# Substitutions in an antibody Fv against an archaeal EAL domain-containing protein

The target is an EAL domain-containing protein from Archaea, and the binder is an antibody Fv.

Target sequence: MSTYKVVFHLYEFKRSQIALSYIHNLFDDLGMDQVDFELVLNGSGVKLMKKESRFKSFLNNIAKRGVTFAVCANSLDDLGIEEEELLDFAEIVSAGVSELVKKQNQGWAYVKP

Starting design, heavy chain then light chain, each numbered sequentially from its first residue: VH: QVQLVQSGAEVKKPGSSVKVSCKASGGIVRKFIISWVRQAPGQGLEWMGWILASKGSRNYAQKFQGRVIITADESSNTAYMELNSLKSEDTAVYYCAKDYFSLTLTGNNLSFTITFIWGQGTMVTVSS VL: DIVLTQTPLSLPVSLGDQASISCRSSQSLLDDDGTNQLHWYLQKPGQSPKLLIYKVSNRYSGVPDRFSGSGSGTDFTLKISRVEAEDLGVYFCSQVNDDLVWTFGAGTKLELK

Structure prediction before any mutation:
Amino acid sequence: MSTYKVVFHLYEFKRSQIALSYIHNLFDDLGMDQVDFELVLNGSGVKLMKKESRFKSFLNNIAKRGVTFAVCANSLDDLGIEEEELLDFAEIVSAGVSELVKKQNQGWAYVKP
Amino acid sequence: QVQLVQSGAEVKKPGSSVKVSCKASGGIVRKFIISWVRQAPGQGLEWMGWILASKGSRNYAQKFQGRVIITADESSNTAYMELNSLKSEDTAVYYCAKDYFSLTLTGNNLSFTITFIWGQGTMVTVSS
Amino acid sequence: DIVLTQTPLSLPVSLGDQASISCRSSQSLLDDDGTNQLHWYLQKPGQSPKLLIYKVSNRYSGVPDRFSGSGSGTDFTLKISRVEAEDLGVYFCSQVNDDLVWTFGAGTKLELK
Repeated sequence: MSTYKVVFHLYEFKRSQIALSYIHNLFDDLGMDQVDFELVLNGSGVKLMKKESRFKSFLNNIAKRGVTFAVCANSLDDLGIEEEELLDFAEIVSAGVSELVKKQNQGWAYVKP
Repeated sequence: QVQLVQSGAEVKKPGSSVKVSCKASGGIVRKFIISWVRQAPGQGLEWMGWILASKGSRNYAQKFQGRVIITADESSNTAYMELNSLKSEDTAVYYCAKDYFSLTLTGNNLSFTITFIWGQGTMVTVSS
Repeated sequence: DIVLTQTPLSLPVSLGDQASISCRSSQSLLDDDGTNQLHWYLQKPGQSPKLLIYKVSNRYSGVPDRFSGSGSGTDFTLKISRVEAEDLGVYFCSQVNDDLVWTFGAGTKLELK
């Protein structure tokens, strides 16, 4: 049973590297296998999950190890990004804000890098 | 400092099944990837498959599809590898290994390392 | 399907000799971050494999500096500058891909003449 549950929120694509460095610090300090982890992406943050992402190998490897990525459908529509353009492990949710509310109501800690 | 302790040696007849256990300490088995690898006497290492129980994910090497079942039990913090329809060529030492994933940040480059922590091995002998 | 080819398969030495072991990959192991997930293990009789070198050239904790690794892409080398009795055993190169499929070289047995 995990002792930590954390949801990260990436709203701006330009903050992708800072967000990933915070994920690094979290996993280095707490241990990746001690954390239930989800990244919620909305606004321009959804661009991180495109197939051409320069972080695709890293994202794929943490997804294989249990990290979930929730991508806001409304943000994809706003930016004209189709589901086929996303990395295979991206999970589309109807609204990123709703996903954040649900996780926090389930006791997940909220972090916005 | 995860440690993996495997069940003891087994002698099996052809056509039977074996279920090897891999008990974890210092970590939660459903939260990390457990891989299974075997080594026949005098031979190299052969990957069999992996499981991540928290995500319901698993992958089996094609050679073992249909014969291998990899599971994890949260209450005992133990992973299992079951191999069915045993043959003499299945005589081998069977290892579990925990995935060890670490990150390195160098300047603005984020990179990662994937290594493994191994169990002590379980000898399974299949003879008539 | 990545194949790792080790040469030689048997390497007889005298103590104090330099030893060199080659590992060639059927496909480039170069990742998006400019690194290679090519590792070297040493297996002594009756023991599980022990990590020696990770990501081509990084010595694992406690590994003496007489061990060094080099290479990139498809061609990799492990060197032992002066072989000691404790170095005898079987050396394996390994890699793991993005689907966590784990591949091993056939092994190189380092043994006394």

Every structure and every effect on binding described below was computed; none was measured.

1. The first variant carried three substitutions in CDR-H3 of the heavy chain: F101L, T104V and N108D. Phe101 had packed against the target's Met32, Phe58, Asn61, Ile62 and Arg65, Thr104 had only grazed His24, and the backbone of Asn108 had hydrogen-bonded to Gln17. Of the two, the starting design and the variant, neither was predicted to be the better binder, so the starting design remained the best so far. Leu101 kept only Asn61 and Arg65, Asp108 lost the hydrogen bond to Gln17, and heavy Lys55 lost one to the backbone of Ala63. The contacts do not explain why these losses carried no predicted cost.

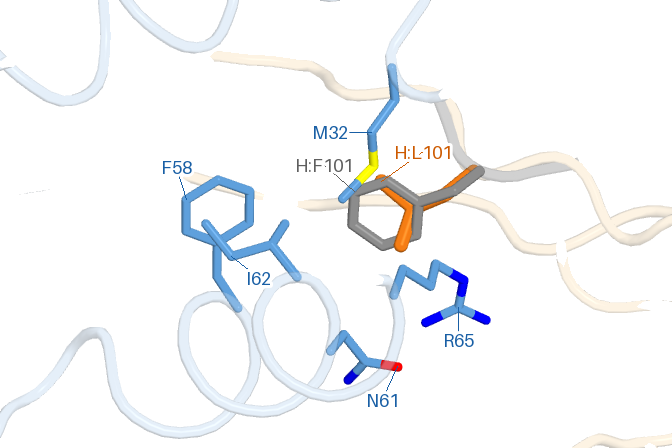
Heavy F101L beside target residues Met32, Phe58, Asn61, Ile62 and Arg65, with the old side chain in gray, the new one in orange and the target in blue. Each close-up shows one of several predicted models, with close polar atoms joined by dashes; some don't hold up in repeat predictions, and the text doesn't count them.

2. The next variant changed all three heavy-chain CDRs, with F32N in CDR-H1, L52E in CDR-H2 and D99W in CDR-H3. Phe32 had packed on the target's Asp33 and Leu52 on Arg65, while Asp99 had formed a salt bridge with Arg65. Relative to the best design so far, these substitutions were predicted to make the binder a far poorer one, and they were dropped. The model could not place the variant with confidence, so there are no new contacts to read. Losing the negative charge of Asp99 opposite Arg65 may have contributed, but the three changes cannot be separated.

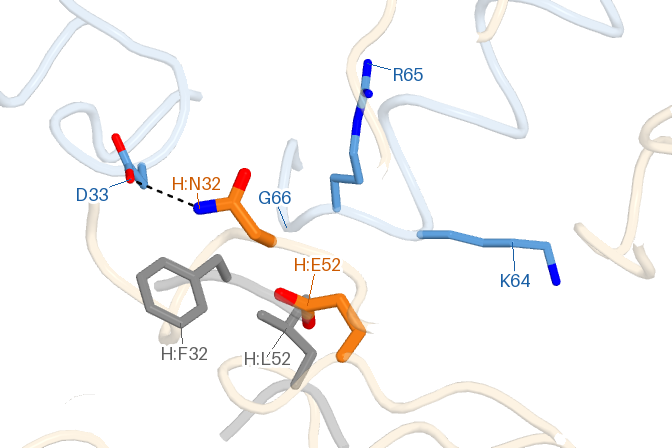
Heavy F32N and L52E near target residues Asp33, Lys64, Arg65 and Gly66.

3. This variant combined heavy F32Q in CDR-H1, heavy F101Y in CDR-H3 and light D32Y in CDR-L1. Heavy Phe32 had packed on the target's Asp33, Phe101 on the group from Met32 to Arg65 described in the first variant, and light Asp32 on Ser57. The variant's affinity probably sank far below that of the best design so far, which was kept. Again no reliable pose emerged. One possible reason is the polar hydroxyl that Tyr101 would bring toward Met32 and Ile62, although either of the other substitutions could be to blame.

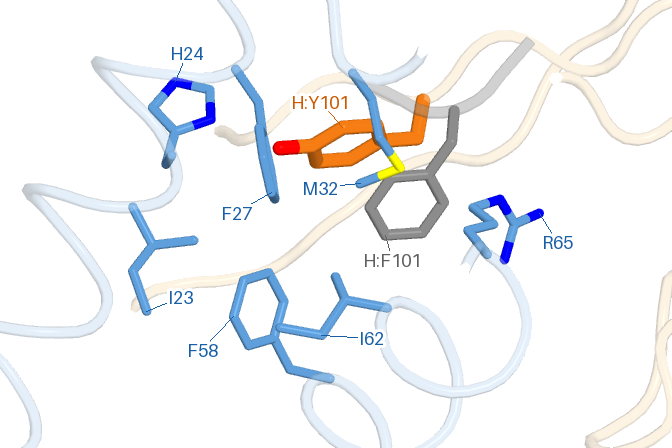
Heavy F101Y with target residues Ile23, His24, Phe27, Met32, Phe58, Ile62 and Arg65.

4. Two substitutions came together here: heavy F112Y in CDR-H3 and light D98Q in CDR-L3. Phe112 had packed on the target's Ser57, Phe58 and Asn61, and light Asp98 had hydrogen-bonded to Asn61. The predicted effect on affinity was beneficial, and both substitutions were carried forward. Tyr112 still packed on Phe58 and Asn61 and added a hydrogen bond to Asn61. Light Gln98 packed on Ser57 and hydrogen-bonded to Asn60 and Asn61, with a further bond from its backbone to Asn60. Light Asp32 also gained a hydrogen bond to Ser57. Uncharged polar groups probably suit this asparagine-rich stretch of helix, but the credit is shared.

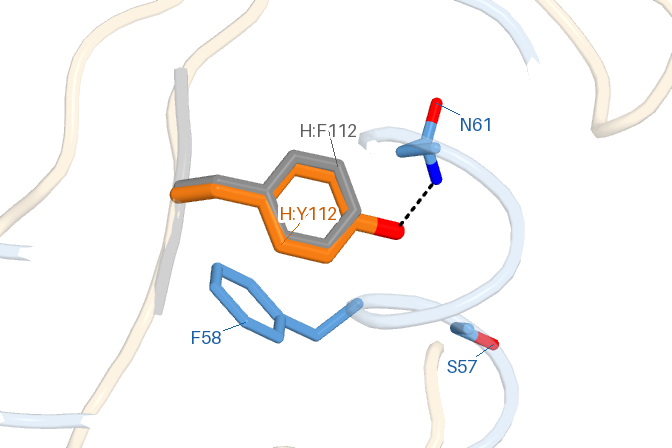
Heavy F112Y beside target residues Ser57, Phe58 and Asn61.

5. The substitutions were heavy K31Y and I33E, both in CDR-H1, and light D31N in CDR-L1. Lys31 had packed on the target's Asp33, hydrogen-bonded to the backbone of Val35 and formed a salt bridge with Asp36. Ile33 had packed on Arg65, and light Asp31 had made only marginal contact with Ser57. The verdict was a large predicted loss, and the best design so far was unchanged. The model gave no trustworthy placement. Tyr31 carries no positive charge to pair with Asp36, which may be part of the reason.

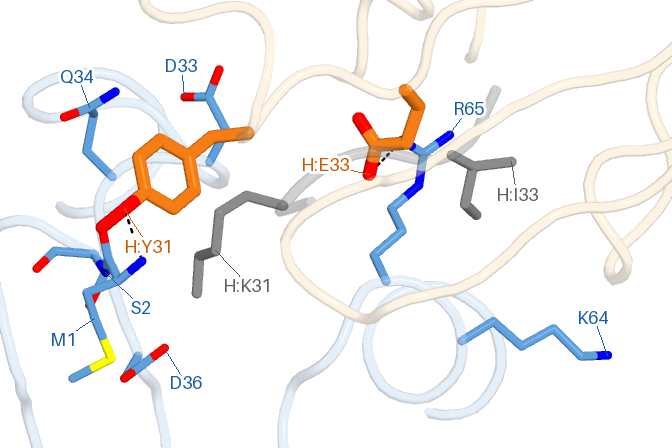
Heavy K31Y and I33E near target residues Met1, Ser2, Asp33, Gln34, Asp36, Lys64 and Arg65.

6. Both substitutions were in the light chain, D32Q in CDR-L1 and L100D in CDR-L3. The side chain of Asp32 had hydrogen-bonded to the side chain and backbone of the target's Ser57 and packed on it, while Leu100 had packed on Lys64. Of the two, the best design so far was predicted to be the better binder, and it stayed in place. Gln32 hydrogen-bonded to the backbone of Ser53, Lys56 and Ser57, and Asp100 formed salt bridges with Lys64 and Arg65. The backbone of light Gln98 also gained a bond to Lys64. Meanwhile heavy Ile33 and Leu52 lost their packing on Arg65, and heavy Lys55 lost Gly66. The new polar contacts may not have made up for that lost packing.

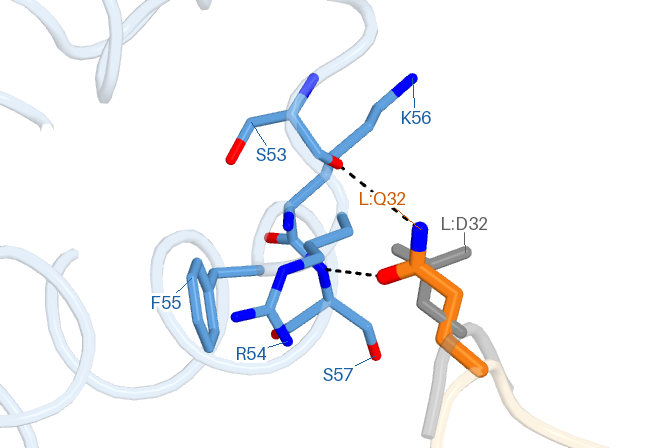
Light D32Q with target residues Ser53, Arg54, Phe55, Lys56 and Ser57.

7. Three heavy-chain substitutions were made: G27N in CDR-H1, and D99Q and L110M in CDR-H3. Gly27 had no steady contact with the target, Asp99 packed on Arg65 and formed a salt bridge with it, and Leu110 packed on His24 and Phe58. Relative to the best design so far, the variant was predicted to be a far poorer binder, and it was not adopted. Gln99 still hydrogen-bonded to Arg65, and Met110 packed on Leu20 and Phe58. A neutral Gln cannot replace the charge pairing of Asp99, which is a plausible but unproven cause here.

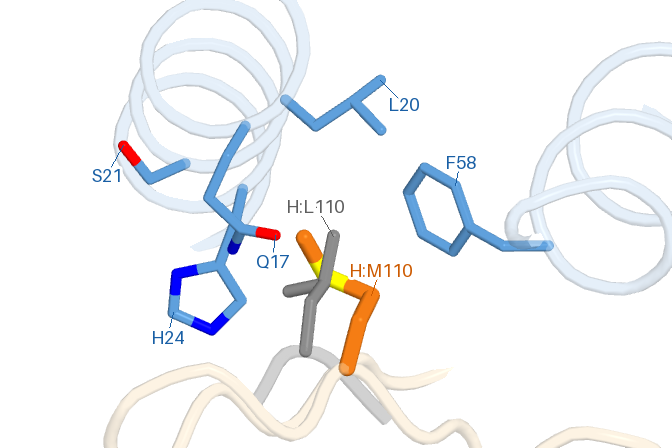
Heavy L110M beside target residues Gln17, Leu20, Ser21, His24 and Phe58.

8. D99Q was tried again, now with S111T, also in CDR-H3 of the heavy chain. Asp99 had the same packing and salt bridge with the target's Arg65, and Ser111 had no steady contact. The variant's affinity probably sank below that of the best design so far, which was retained. Gln99 again made a hydrogen bond to Arg65, and neighboring Tyr112 lost its packing on Phe58. Because Ser111 did not touch the target, the missing charge at position 99 is the likelier cause, though S111T may have disturbed Tyr112.

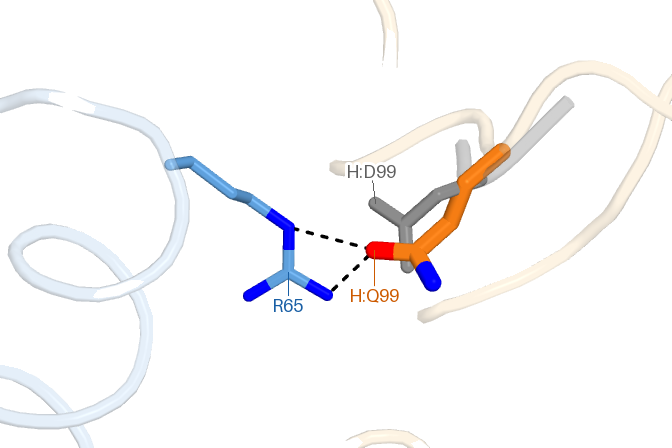
Heavy D99Q facing target residue Arg65.

9. Here the substitutions were heavy L105S and Y112A in CDR-H3 and light Q98G in CDR-L3. Leu105 had packed on the target's Ser21 and His24, while Tyr112 and light Gln98 held the contacts with Ser57, Phe58, Asn60 and Asn61 gained earlier. The predicted effect on affinity was strongly detrimental, and none of the three was kept. Ser105 had no steady contact, Ala112 packed only on Asn61, and Gly98 merely brushed Asn60 and Lys64. Heavy Ile33 and Asp99 also lost packing on Arg65, as did light Leu100 on Lys64. All three replacements are smaller, which probably left too little side chain to fill the interface.

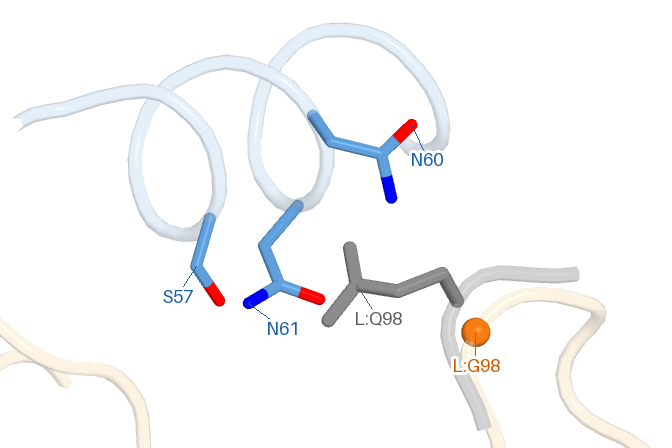
Light Q98G with target residues Ser57, Asn60 and Asn61.

10. Two substitutions were made in CDR-H3 of the heavy chain, K98R and L105M. Lys98 had barely reached the target's Asp33, and Leu105 had packed on Ser21 and His24. The verdict was a predicted loss, so the best design so far stood. Arg98 touched Asp33 no more than Lys98 had. Met105 kept Ser21 but lost His24, and heavy Ile33 lost Arg65. The longer Met may fit this spot less well than Leu, but K98R was not tested apart from it.

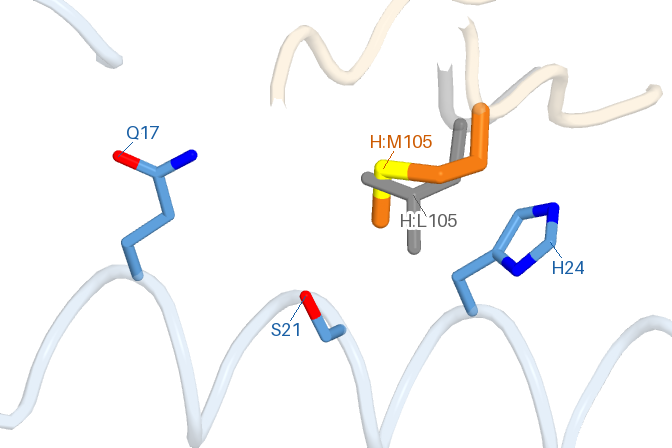
Heavy L105M near target residues Gln17, Ser21 and His24.

11. This variant joined heavy I33Q in CDR-H1, heavy F101D in CDR-H3 and light L100W in CDR-L3. Ile33 had packed on the target's Arg65, Phe101 on Met32, Asn61, Ile62 and Arg65, and light Leu100 on Lys64. Of the two, the best design so far was predicted to be much the better binder, and it was kept. No dependable pose was obtained. A charged Asp is probably a poor partner for Met32 and Ile62, though the damage cannot be assigned to one substitution.

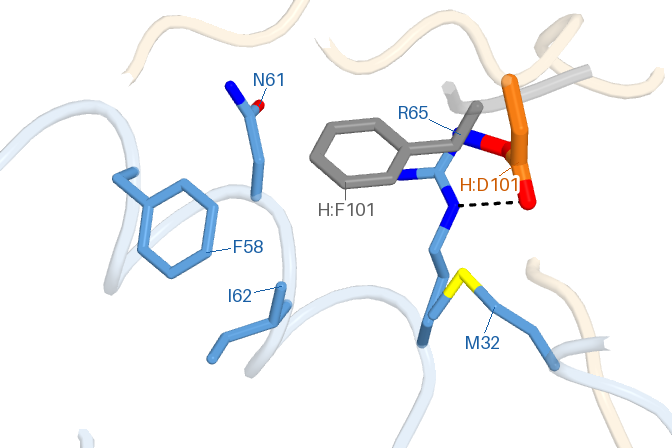
Heavy F101D beside target residues Met32, Phe58, Asn61, Ile62 and Arg65.

12. The heavy-chain substitutions were I33W in CDR-H1, with F101G and T104D in CDR-H3. Ile33 and Phe101 had the contacts just described, and Thr104 only skimmed the target's His24. Relative to the best design so far, the variant was predicted to be a far poorer binder, and it was discarded. Its placement was too uncertain to interpret. Gly101 has no side chain to cover Met32 and Ile62, a likely contributor among three candidates.

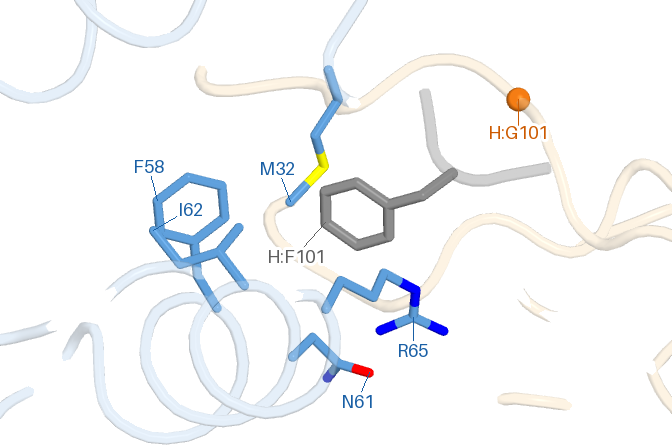
Heavy F101G, laid onto the earlier design's pose, with target residues Met32, Phe58, Asn61, Ile62 and Arg65.

13. Here the heavy chain took K55Q in CDR-H2, and Y112W and I114L in CDR-H3. Lys55 had packed on the target's Gly66, Tyr112 had packed on Phe58 and Asn61 with a hydrogen bond to Asn61, and Ile114 had packed on Arg65. The variant's affinity probably sank below that of the best design so far, which held its place. Gln55 packed on Arg65 and Gly66. Trp112 kept its packing but exchanged the Asn61 hydrogen bond for one to Ser57, and Leu114 scarcely met Arg65. In CDR-H1, Ile28 lost Met1, Lys31 its salt bridge with Asp36, and Phe32 its packing on Asp33. The larger Trp may have shifted the heavy chain, but that is only one reading.

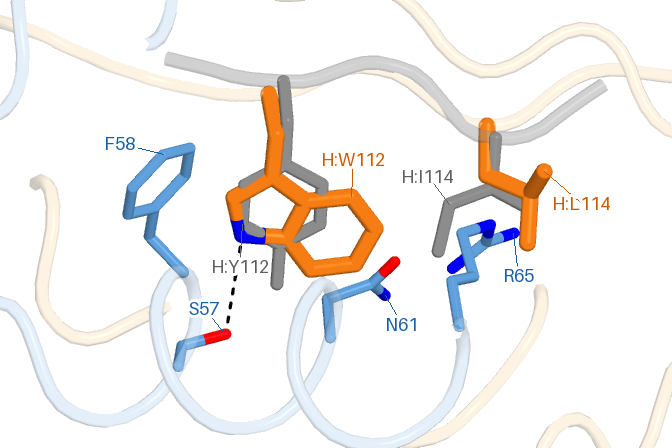
Heavy Y112W and I114L with target residues Ser57, Phe58, Asn61 and Arg65.

14. Two CDR-H3 substitutions were paired in the heavy chain, D99T and L103N. Asp99 had packed on the target's Arg65 and formed a salt bridge with it, and Leu103 had packed on His24, Phe27 and Phe58. The predicted effect on affinity was severely detrimental, and neither was carried forward. The model offered no firm pose. Polar Asn is probably ill suited to Phe27 and Phe58, while Thr99 also lacks the charge of Asp, so the blame stays divided.

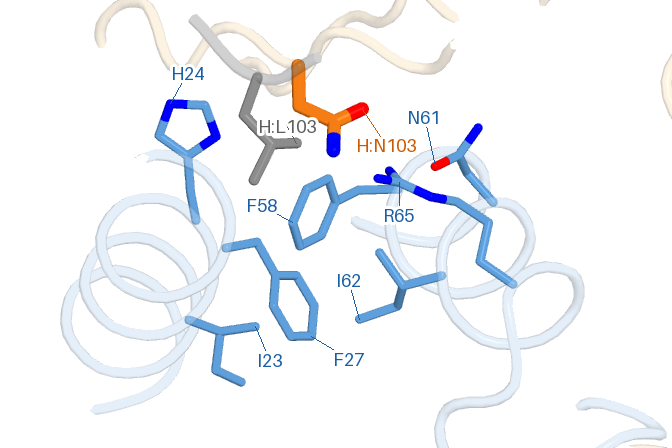
Heavy L103N near target residues Ile23, His24, Phe27, Phe58, Asn61, Ile62 and Arg65.

15. The heavy chain received K31R in CDR-H1, and N108G and L110I in CDR-H3. Lys31 had packed on the target's Asp33, hydrogen-bonded to the backbone of Val35 and paired with Asp36. The backbone of Asn108 had bonded to Gln17, and Leu110 had packed on His24 and Phe58. The verdict was a predicted gain, and all three substitutions were carried forward. Arg31 kept the salt bridge with Asp36, packed on Thr3 and hydrogen-bonded to the backbone of Asp33. Gly108 kept its backbone bond to Gln17, and Ile110 packed on Leu20 and Phe58. Ile33 and Asp99 lost packing on Arg65. Each substitution preserved the essential character of its contact, which may be why they were accepted, but none can be credited alone.

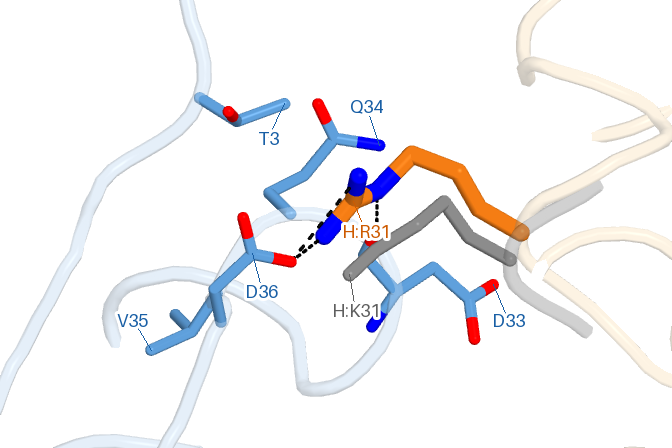
Heavy K31R beside target residues Thr3, Asp33, Gln34, Val35 and Asp36.

16. Three heavy-chain substitutions followed: F32R in CDR-H1, and L105S and G108L in CDR-H3. Phe32 now barely met the target's Asp33, Leu105 packed on Ser21 and His24, and the backbone of Gly108 bonded to Gln17. Of the two, the best design so far was predicted to be by far the better binder, and it was left unchanged. Arg32 formed a salt bridge with Asp33, and Leu108 kept the backbone bond and packed on Gln17. The backbone of Leu103 gained a bond to His24, and Ile110 gained Ser21. Against this, Ser105 kept only His24, Arg31 lost Thr3, Ile114 lost Arg65, and light Gln98 lost a hydrogen bond to Asn61. The small, polar Ser105 may have weakened the packing, but the contacts do not fully explain so large a fall.

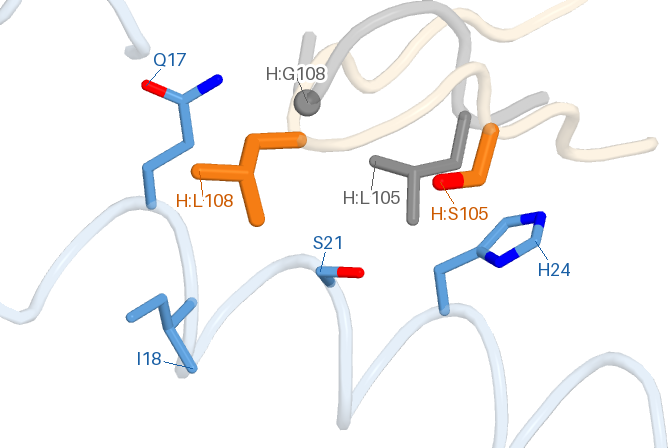
Heavy L105S and G108L with target residues Gln17, Ile18, Ser21 and His24.

17. This variant carried Y100E and L103I in CDR-H3 of the heavy chain and N97D in CDR-L3 of the light chain. Tyr100 and light Asn97 had no steady contact with the target, while Leu103 packed on His24, Phe27 and Phe58. Relative to the best design so far, the variant was predicted to be a better binder, and it took over that place. Ile103 kept all three packing partners and its backbone bonded to His24. Arg31 gained a hydrogen bond to the backbone of Val35, and Glu100 and Asp97 still made no steady contact. Ile preserves the hydrophobic character of Leu, but the two added negative charges may also have mattered, so the gain cannot be assigned.

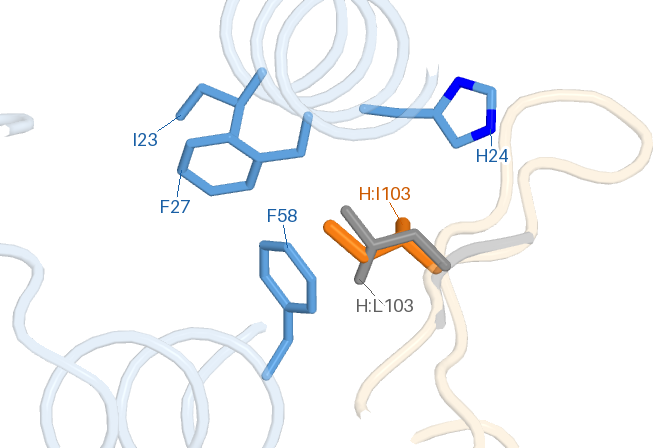
Heavy L103I beside target residues Ile23, His24, Phe27 and Phe58.

That last variant was the best design overall, and it was predicted to bind far better than the starting design. Whether it binds in reality is unknown.

Final design, heavy chain then light chain: VH: QVQLVQSGAEVKKPGSSVKVSCKASGGIVRRFIISWVRQAPGQGLEWMGWILASKGSRNYAQKFQGRVIITADESSNTAYMELNSLKSEDTAVYYCAKDEFSITLTGGNISYTITFIWGQGTMVTVSS VL: DIVLTQTPLSLPVSLGDQASISCRSSQSLLDDDGTNQLHWYLQKPGQSPKLLIYKVSNRYSGVPDRFSGSGSGTDFTLKISRVEAEDLGVYFCSQVDQDLVWTFGAGTKLELK

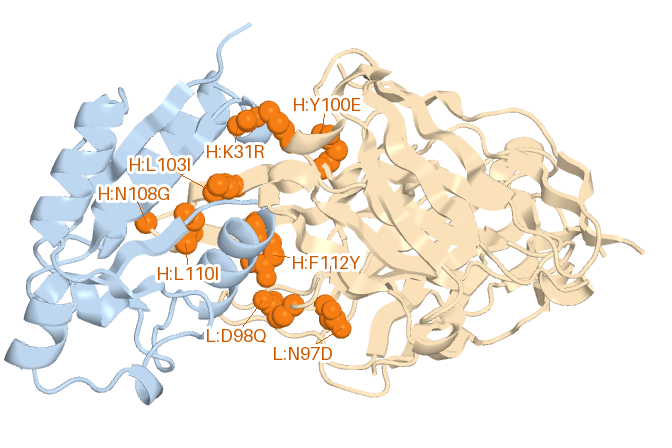
The whole final complex, with the target in pale blue, the binder in pale orange and the side chains that differ from the starting design as orange spheres.

What the predictions favor is a binder that matches each part of this surface with its own chemistry. The target's Arg65 wanted a negative charge, supplied by heavy Asp99. Every variant that replaced it with Trp, Gln or Thr was predicted to be poorer, and the pairing of D99Q with the non-contacting S111T gives the clearest hint that the charge matters. The target's Asp36 wanted a positive charge at heavy position 31, where Lys and Arg both served.

The patch formed by Leu20, His24, Phe27 and Phe58 favored hydrophobic side chains: Ile or Leu at heavy 103 and 110, and Leu at 105. At heavy 101, Phe covered Met32 and Ile62. Leu was tolerated there, while variants with Tyr, Asp or Gly fell sharply. Around Ser57, Asn60 and Asn61, the favored set was heavy Tyr112, light Gln98 and light Asp32. Heavy 108 met Gln17 through its backbone, so Gly was enough.

The predictions advise against shrinking heavy 105 or 112 or light 98, against putting polar or charged residues at heavy 101 or 103, and against giving up the charges at heavy 31 and 99. Changes at heavy 32, 33 and 52 also appeared only in poorer variants. Most of these substitutions were made in company, so each lesson beyond Asp99 is a reasonable expectation, not an isolated effect.